The target is a bacterial protein with a domain of the plant heme peroxidase family, and the sequence used may be only part of the whole. Its site is formed by helices and adjoining loops, rich in nonpolar side chains with a few charged ones among them.

Target sequence: MMLDKAQLLGLTAPEMTVLVGGMRALGISSDNNGVFTETPGKLTNDFFVNLLDMNVEWKPSAKKVYEATDRSTGDKVRTATRVDLVFGSNSQLRALAEVYASDDGKEKFVNDFISAWNKVMNADLL

The binder is an antibody Fv, numbered sequentially along each chain.

Starting design: VH: QVHLQQSGAELLRPGTSVKMSCKASGYNFIGGLHGWTKQRPGHGLEWIGDIPPLFNTINYNEKFKGKATLTADKSSSTAYMQFSSLTSEDSAIYYCARWGLSLESFELKYYWGQGTSVTVSS VL: DIILTQDELSNPVTSGESVSISCRSSKSLLSDDGDTYLNWFLQRPGQSPQLLIYLVRHRNSGVSDRFSGSGSGTDFTLEISRVKAEDVGVYYCQQLYNGKRTFGGGTKLEIK

Folding the sequences together gives this model.
């Protein structure tokens, strides 16, 4: 489970949340899954905003890959992994994702990401 | 498959400079922290510094400030280290290493290059 | 500056036996966040170093359960049970304190 893996890294749930959302905003992915932003490389909160988009429906599309389709047009608009989608489905993690998706959460997200990144990278954890 | 390919061996004269490269493949370059380590024959490992391509917040060992210069080129996925004013004490193997979060497994991964041998002789 | 001291092993180790490798720090490595940033690396002959243990006791992915780490504050130990030929090399402890990294001098493990 992701919360157990975060504890092994010495990370809190908010730290895990911003690391995933921030690294996805930077375009860090295999096969572009979870990269929900039009500006990969910039630390926007787009991951959270687009994860929580009520106008899309998520369905499995391939082994360990999920696909979002726009409910009104039927167009395929995004792809993700289960790691990404847990922030929309798990009650604790969704609450955190909602904080970071808000307009008021943009500055908090950036600051929290930088803090979590420095913690993980400076600790030489792996 | 993650791979760090370092530039080839260097034979140099004292007082010159050298720039070593470490090309990354098999992962997203900006998602990690890239570090450099010196190992002289019969000596242990000595950390030189590290650079996160994302933030350009370079962290140097005080011993190497002014001696080493770390840079990163995002477009070529290559980290560089330049040494200036070479002396015989700079003869060593220099390793690049990378660690970063894998979002596929939610684990930190640590990878090393093969090393670059530098020989400084009069 | 933090200095990490590693003792030498007095004799080559018999295959199948256990060995303990020590690392002592000149300062406590306990961070204000409650974690202790001490890692162990193995460098096999002719190879680059590889991470074995992080945060004192956590095995890196793919590392045998024959390796275990322990310790706190200034005194740390790497235990290797049922030593095999593949374990030959130099073992380094490494610390991170205030964003600076230091390696111990290394402990060479040989098998007779």
């Amino acid at each position: 489970m992701m919360l157990d893996k975060a504890q092994l890294l010495g990370l809190t749930a908010p730290e895990m949340t911003v690391l995933v959302g921030g690294m996805r905003a930077l375009g860090i992915s295999s096969d572009n899954n979870g990269v929900f932003t039009e500006t990969p490389g910039k630390l926007t909160n787009d991951f959270f905003v687009n994860l929580l988009d009520m106008n899309v429906e998520w369905k499995p599309s391939a082994k360990k890959v999920y696909e979002a389709t726009d409910r009104s047009t039927g167009d395929k608009v995004r792809t993700a992994t289960r790691v990404d989608l847990v922030f929309g489905s798990n009650s604790q993690l969704r609450a955190l994702a909602e904080v970071y998706a808000s307009d008021d959460g943009k500055e908090k997200f950036v600051n929290d990401f930088i803090s979590a990144w420095n913690k993980v990278m400076n600790a030489d954890l792996l | 498959q993650v791979h760090l390919q370092q530039s080839g061996a260097e034979l140099l004269r004292p007082g010159t400079s050298v720039k070593m490269s470490c090309k990354a493949s098999g992962y997203n370059f900006i998602g990690g922290l890239h570090g450099w380590t010196k190992q002289r024959p019969g000596h242990g490992l000595e950390w030189i510094g590290d650079i996160p391509p994302l933030f350009n917040t370079i962290n140097y060992n005080e011993k190497f400030k002014g001696k080493a210069t770390l840079t990163a080129d995002k477009s070529s996925s290559t980290a560089y280290m330049q040494f200036s004013s070479l002396t015989s004490e700079d003869s060593a193997i220099y390793y690049c290493a990378r660690w970063g979060l894998s979002l596929e497994s939610f684990e930190l991964k640590y990878y090393w290059g093969q090393g670059t041998s530098v020989t400084v002789s009069s | 500056d933090i200095i990490l001291t590693q003792d030498e092993l007095s004799n080559p180790v018999t295959s199948g036996e256990s060995v303990s490798i020590s690392c002592r720090s000149s300062k406590s490595l306990l961070s204000d966040d409650g974690d202790t940033y001490l890692n162990w690396f193995l460098q096999r002959p002719g190879q680059s170093p590889q991470l074995l243990i992080y945060l004192v006791r956590h095995r890196n992915s793919g590392v045998s359960d024959r390796f275990s780490g322990s310790g706190s504050g200034t005194d740390f130990t790497l235990e290797i049970s049922r030593v095999k030929a593949e374990d030959v090399g130099v073992y380094y402890c490494q610390q991170l304190y205030n964003g600076k990294r230091t390696f111990g001098g290394g402990t060479k493990l040989e098998i007779k």

At the start, heavy CDR-H3 lays Leu101, Leu103 and Phe106 against the target's N-terminal helices. Heavy Leu54 and Phe55 of CDR-H2 meet the helical stretch from target Phe113 to Trp117, while heavy Trp99 and light Arg101 hydrogen-bond to the backbone of target Met121. All structures and effects on binding described here come from computation, not experiment.

## Trial 1: heavy 55 and 103

Heavy Phe55Met with heavy Leu103Trp ranks far worse than the starting design. Phe55 originally lies against target Phe113, Ile114 and Trp117, and Leu103 against target Val20, Met23 and Arg24. The variant cannot be placed reliably on the target. Losing an aromatic face or crowding a helix with a large indole could each be responsible.

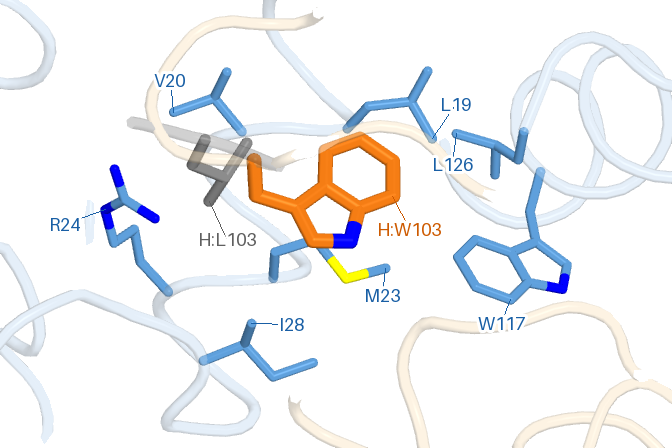
Heavy Leu103Trp near target Val20, Met23 and Arg24, with the old side chain gray, the new one orange and target residues blue. Dashes in these pictures mark polar contacts in a single prediction; the text follows the consensus of the predictions, so the two can differ.

## Trial 2: light 101

For light Arg101Leu, the predicted effect is negative. This CDR-L3 arginine donates a hydrogen bond to the backbone of target Met121, which a leucine side chain cannot do. The variant's binding geometry is uncertain, but the result suggests that a polar anchor matters here.

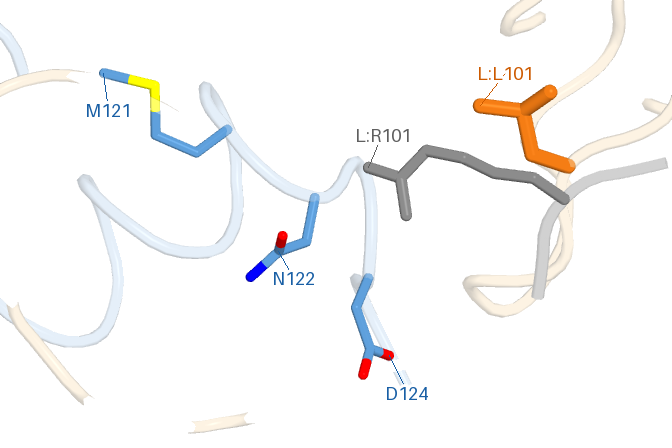
Light Arg101Leu beside target Met121, Asn122 and Asp124.

## Trial 3: heavy 55

Heavy Phe55Tyr ranks worse, and no dependable complex emerges. The replacement adds only a hydroxyl to the ring that meets target Phe113, Ile114 and Trp117. This nonpolar patch may offer the hydroxyl too little room, or no partner to compensate for the water it gives up.

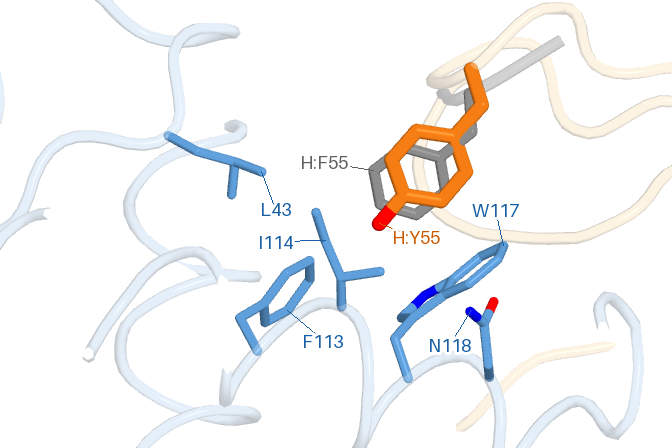
Heavy Phe55Tyr with target Phe113, Ile114 and Trp117.

## Trial 4: heavy 31 and light 33

Together, heavy Gly31Arg and light Asp33Lys are predicted to be severely damaging. Gly31, in CDR-H1, grazes target Met23, Ile28, Trp117 and Met121, a setting that seems poorly suited to a long, charged side chain. Asp33, in CDR-L1, lies near target Lys119, so lysine could introduce repulsion. The new arrangement is unresolved, and either replacement may be the cause.

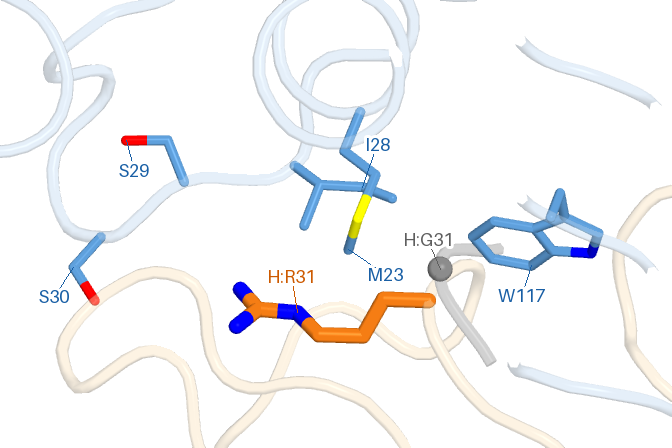
Heavy Gly31Arg near target Met23, Ile28 and Trp117.

## Trial 5: heavy 106

Predicted binding is sharply reduced by heavy Phe106Glu. The phenyl ring nestles among target Met2, Lys5, Ala6, Leu9, Leu11 and Met16, whereas the glutamate variant finds no convincing placement. Even with Lys5 nearby, exchanging a broad hydrophobic surface for a carboxylate is probably costly in such a pocket.

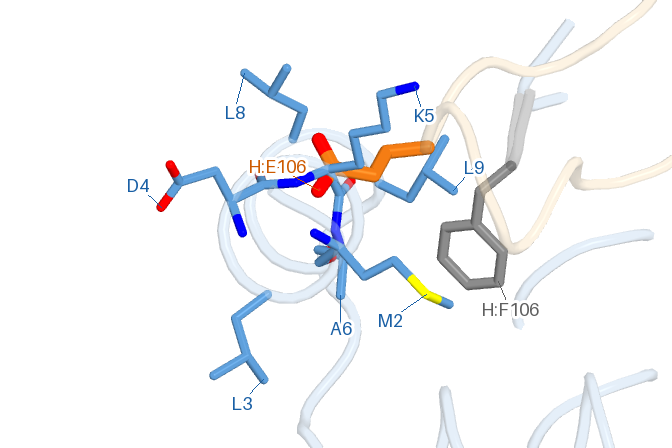
Heavy Phe106Glu, laid onto the earlier design's pose, near target Met2, Lys5, Ala6 and Leu9.

## Trial 6: heavy 28 and 100

Heavy Asn28Leu and heavy Gly100Met are predicted to be tolerated, ranking about level with the running best. Leu28 keeps asparagine's contact with target Ile28 and adds target Gly27, while Met100, like the glycine, only brushes target Met121. Heavy Tyr27 also reaches target Ile28, and heavy Glu107 forms a salt bridge with target Lys5. These additions bring no net gain, and the starting design is retained.

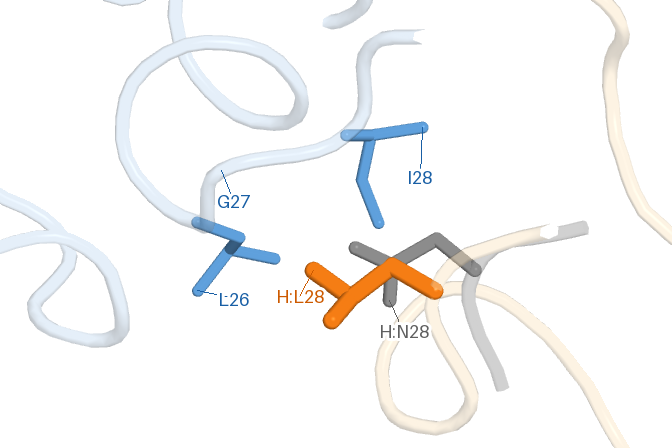
Heavy Asn28Leu beside target Leu26, Gly27 and Ile28.

## Trial 7: light 58 and 94

With light His58Asp and light Gln94Arg, predicted binding is essentially unchanged. Position 58, in CDR-L2, loses a faint contact with target Leu8, and position 94, in CDR-L3, gains an equally faint one with target Leu126. Both seem too peripheral for their new charges to matter much, and neither is kept.

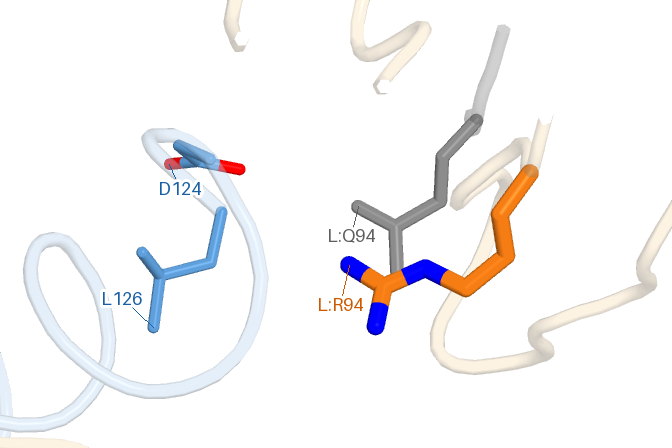
Light Gln94Arg near target Asp124 and Leu126.

## Trial 8: heavy 32 and 106

The combination of heavy Gly32Arg and heavy Phe106Tyr is computed to be strongly unfavorable, with no trustworthy bound structure. Gly32 sits at the edge of target Trp117, where arginine may not fit. Tyrosine would bring a hydroxyl into the largely nonpolar pocket around target Leu11 and Met16. The two possible costs cannot be separated.

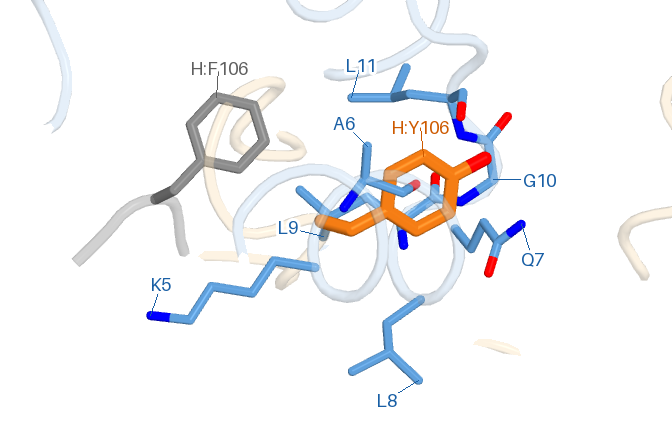
Heavy Phe106Tyr, laid onto the earlier design's pose, near target Lys5, Ala6, Leu9 and Leu11.

## Trial 9: heavy 28

Heavy Asn28Tyr ranks worse than the running best. Asparagine rests against target Ile28, but the tyrosine variant cannot be positioned with certainty. Since leucine was accommodated here in trial 6, the difficulty may be the size and rigidity of the ring more than the loss of the amide.

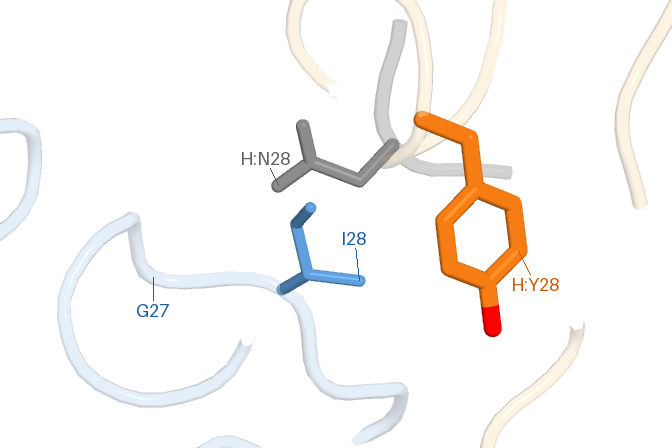
Heavy Asn28Tyr beside target Gly27 and Ile28.

## Trial 10: heavy 104

The predicted effect of heavy Glu104Met is strongly negative. Glutamate hydrogen-bonds to target Ser30, with target Arg24 nearby. Methionine has similar reach but no charge and little capacity for hydrogen bonding. Although the variant's contacts are uncertain, this position in an otherwise rather hydrophobic loop appears to need its polar group.

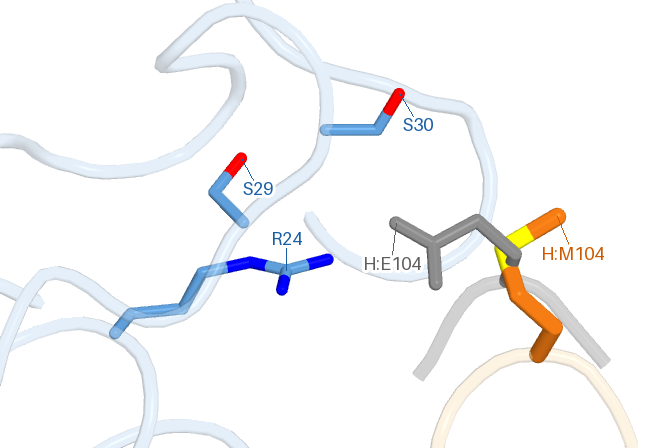
Heavy Glu104Met with target Arg24, Ser29 and Ser30.

## Trial 11: heavy 103 and light 56

Heavy Leu103Ile with light Val56Gly ranks far better, and both are carried into a new running best. Isoleucine meets the same target residues as leucine, Val20, Met23 and Arg24, while light position 56 has no persistent target contact before or after.

The differences lie elsewhere. Heavy Glu104 forms a salt bridge with target Arg24, heavy Phe55 reaches target Leu125, and heavy Leu101 meets target Val120, while the backbone hydrogen bond from heavy Ser105 to target Lys5 disappears. Isoleucine's branching near the backbone, or the space and flexibility that glycine provides, may reseat the loops. Neither replacement can be credited alone.

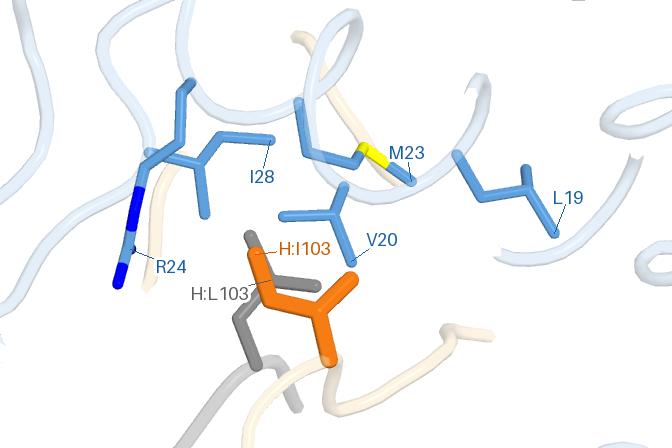
Heavy Leu103Ile with target Val20, Met23 and Arg24.

## Trial 12: heavy 52 and 105

Against the new running best, heavy Pro52Ser and heavy Ser105Thr leave predicted binding about unchanged. Proline's packing against target Trp117 dwindles to a light touch with serine, and Thr105 skims target Lys5 much as Ser105 does. The proline contact appears dispensable in this pairing, but neither replacement is adopted.

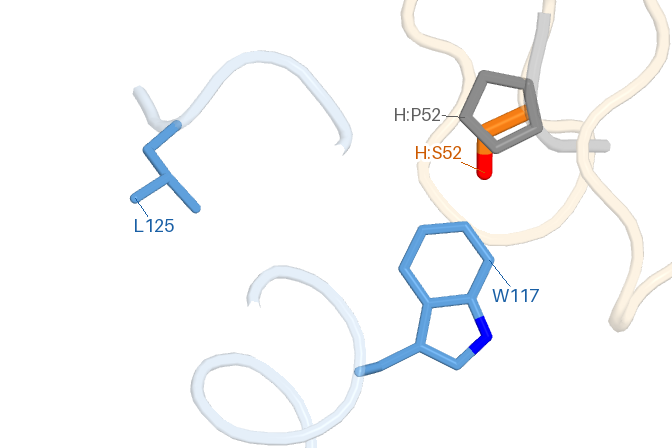
Heavy Pro52Ser near target Trp117 and Leu125.

## Trial 13: heavy 106

Heavy Phe106Trp is predicted to be advantageous and joins the running best. Phenylalanine by now contacts target Met2, Lys5, Ala6, Leu11, Met16, Leu19 and Val20, and tryptophan keeps these same neighbors. Its larger ring system probably fills the pocket more completely while remaining mostly nonpolar, unlike the glutamate tried earlier. Elsewhere, light Arg101 gains packing with target Asn122, and light Tyr54 loses it with target Leu9.

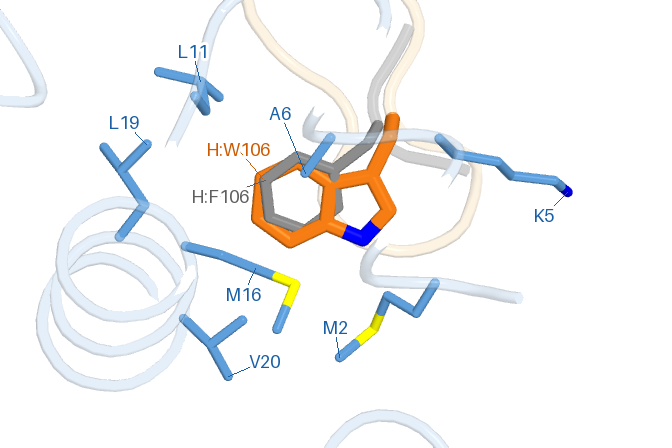
Heavy Phe106Trp among target Met2, Lys5, Ala6, Leu11, Met16, Leu19 and Val20.

## Trial 14: heavy 103

Heavy Ile103Val is predicted to be tolerated, without displacing the running best. Valine preserves the contacts with target Val20 and Met23 and adds Leu19. It shares isoleucine's branching but is one carbon smaller, suggesting that either compact aliphatic side chain suits this helix face.

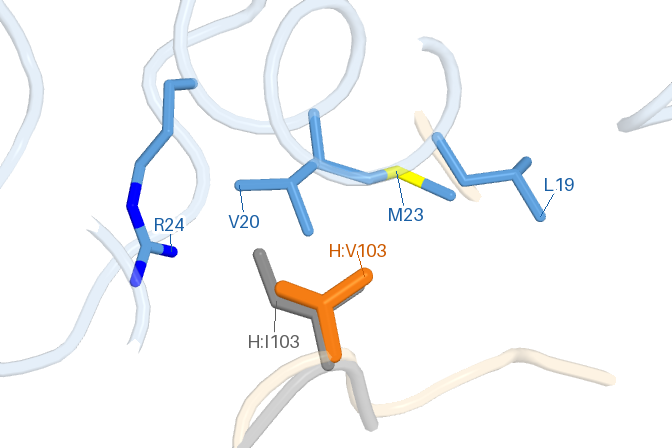
Heavy Ile103Val with target Leu19, Val20 and Met23.

## Trial 15: light 31 and 58

Light Ser31Arg paired with light His58Leu has a roughly neutral predicted effect. Arg31 makes glancing contact with target Leu9 and Lys119, which serine does not reach. Leu58 trades histidine's present packing against target Leu8 for a looser approach to Leu8 and Leu9. Heavy Trp106 gains target Leu9 and light Arg57 hydrogen-bonds to the backbone of target Leu8, but light Arg101 loses its packing with target Asn122. Gains and losses seem to cancel, and the running best stands.

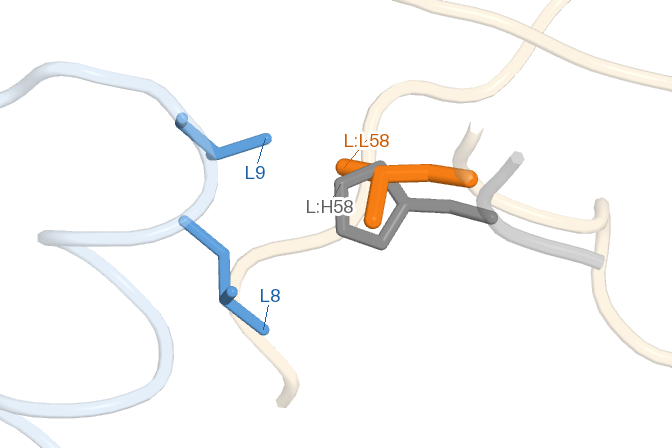
Light His58Leu beside target Leu8 and Leu9.

## Trial 16: heavy 108 and light 57

Heavy Leu108Ile with light Arg57Ser is computed to be unfavorable. Position 108 goes from brushing target Val120 to brushing both Val120 and Leu9, and neither residue at light 57 engages the target consistently. Heavy Phe55 loses target Leu125, light Leu96 shifts from target Asn122 to Ala123, and heavy Leu33 gains target Met121. These scattered changes do not clearly explain the decline.

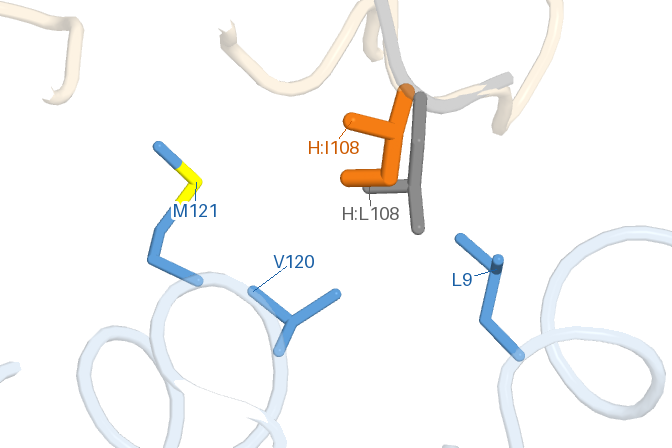
Heavy Leu108Ile near target Leu9, Val120 and Met121.

## Trial 17: heavy 28 and 52

Heavy Asn28Thr and heavy Pro52Glu together rank about the same as the running best and are not kept. Threonine maintains the contact with target Ile28, while glutamate only skirts target Trp117, where proline fits closely. Heavy Leu54 picks up Trp117 as heavy Leu33 moves from it to target Met121, and heavy Trp99 gains a hydrogen bond to the backbone of target Val120. Heavy Phe55 loses target Leu125, and light Arg101 loses packing with target Asn122. The interface appears to absorb the pair by redistributing its contacts.

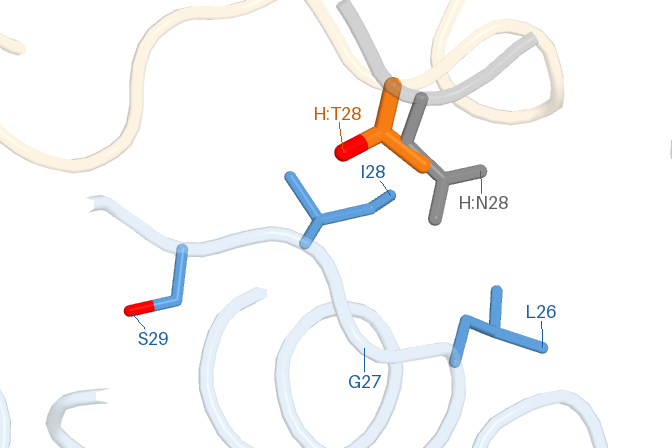
Heavy Asn28Thr near target Leu26, Gly27, Ile28 and Ser29.

## What the target asks of a binder

The best design overall is that of trial 13, carrying heavy Leu103Ile, heavy Phe106Trp and light Val56Gly. It ranks far better than the start, and its complex is modelled with confidence.

Final design: VH: QVHLQQSGAELLRPGTSVKMSCKASGYNFIGGLHGWTKQRPGHGLEWIGDIPPLFNTINYNEKFKGKATLTADKSSSTAYMQFSSLTSEDSAIYYCARWGLSIESWELKYYWGQGTSVTVSS VL: DIILTQDELSNPVTSGESVSISCRSSKSLLSDDGDTYLNWFLQRPGQSPQLLIYLGRHRNSGVSDRFSGSGSGTDFTLEISRVKAEDVGVYYCQQLYNGKRTFGGGTKLEIK

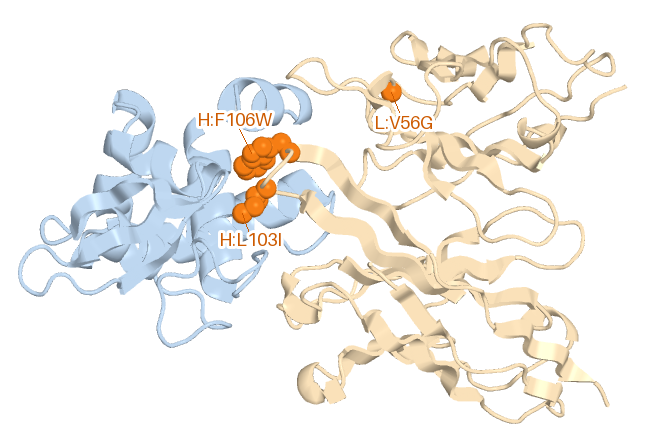
The final complex, with the target pale blue, the binder pale orange and side chains that differ from the start as orange spheres.

The predictions favor well-fitted hydrophobic side chains across the helices. Heavy 106 calls for a large aromatic residue, preferably tryptophan, in the pocket around target Leu11, Met16 and Leu19. Heavy 103 suits isoleucine or valine against target Val20 and Met23, in designs that also have glycine at light 56. Heavy 55 does best as phenylalanine beside target Ile114 and Trp117, with heavy Leu54 and Leu101 extending the nonpolar contact.

The favored polar anchors are heavy Glu104, paired with target Arg24, and light Arg101, bonded to the backbone of target Met121 and Asn122. Heavy Trp99 also bonds to the Met121 backbone, though it was never varied. Heavy 28 and 52 and light 58 appear more permissive.

The predictions argue against nonpolar replacements for heavy Glu104 or light Arg101, a carboxylate at heavy 106, and tyrosine at heavy 28 or 55. Arginine at heavy 31 or 32 and tryptophan at heavy 103 also deserve caution, although each was tried only alongside another replacement.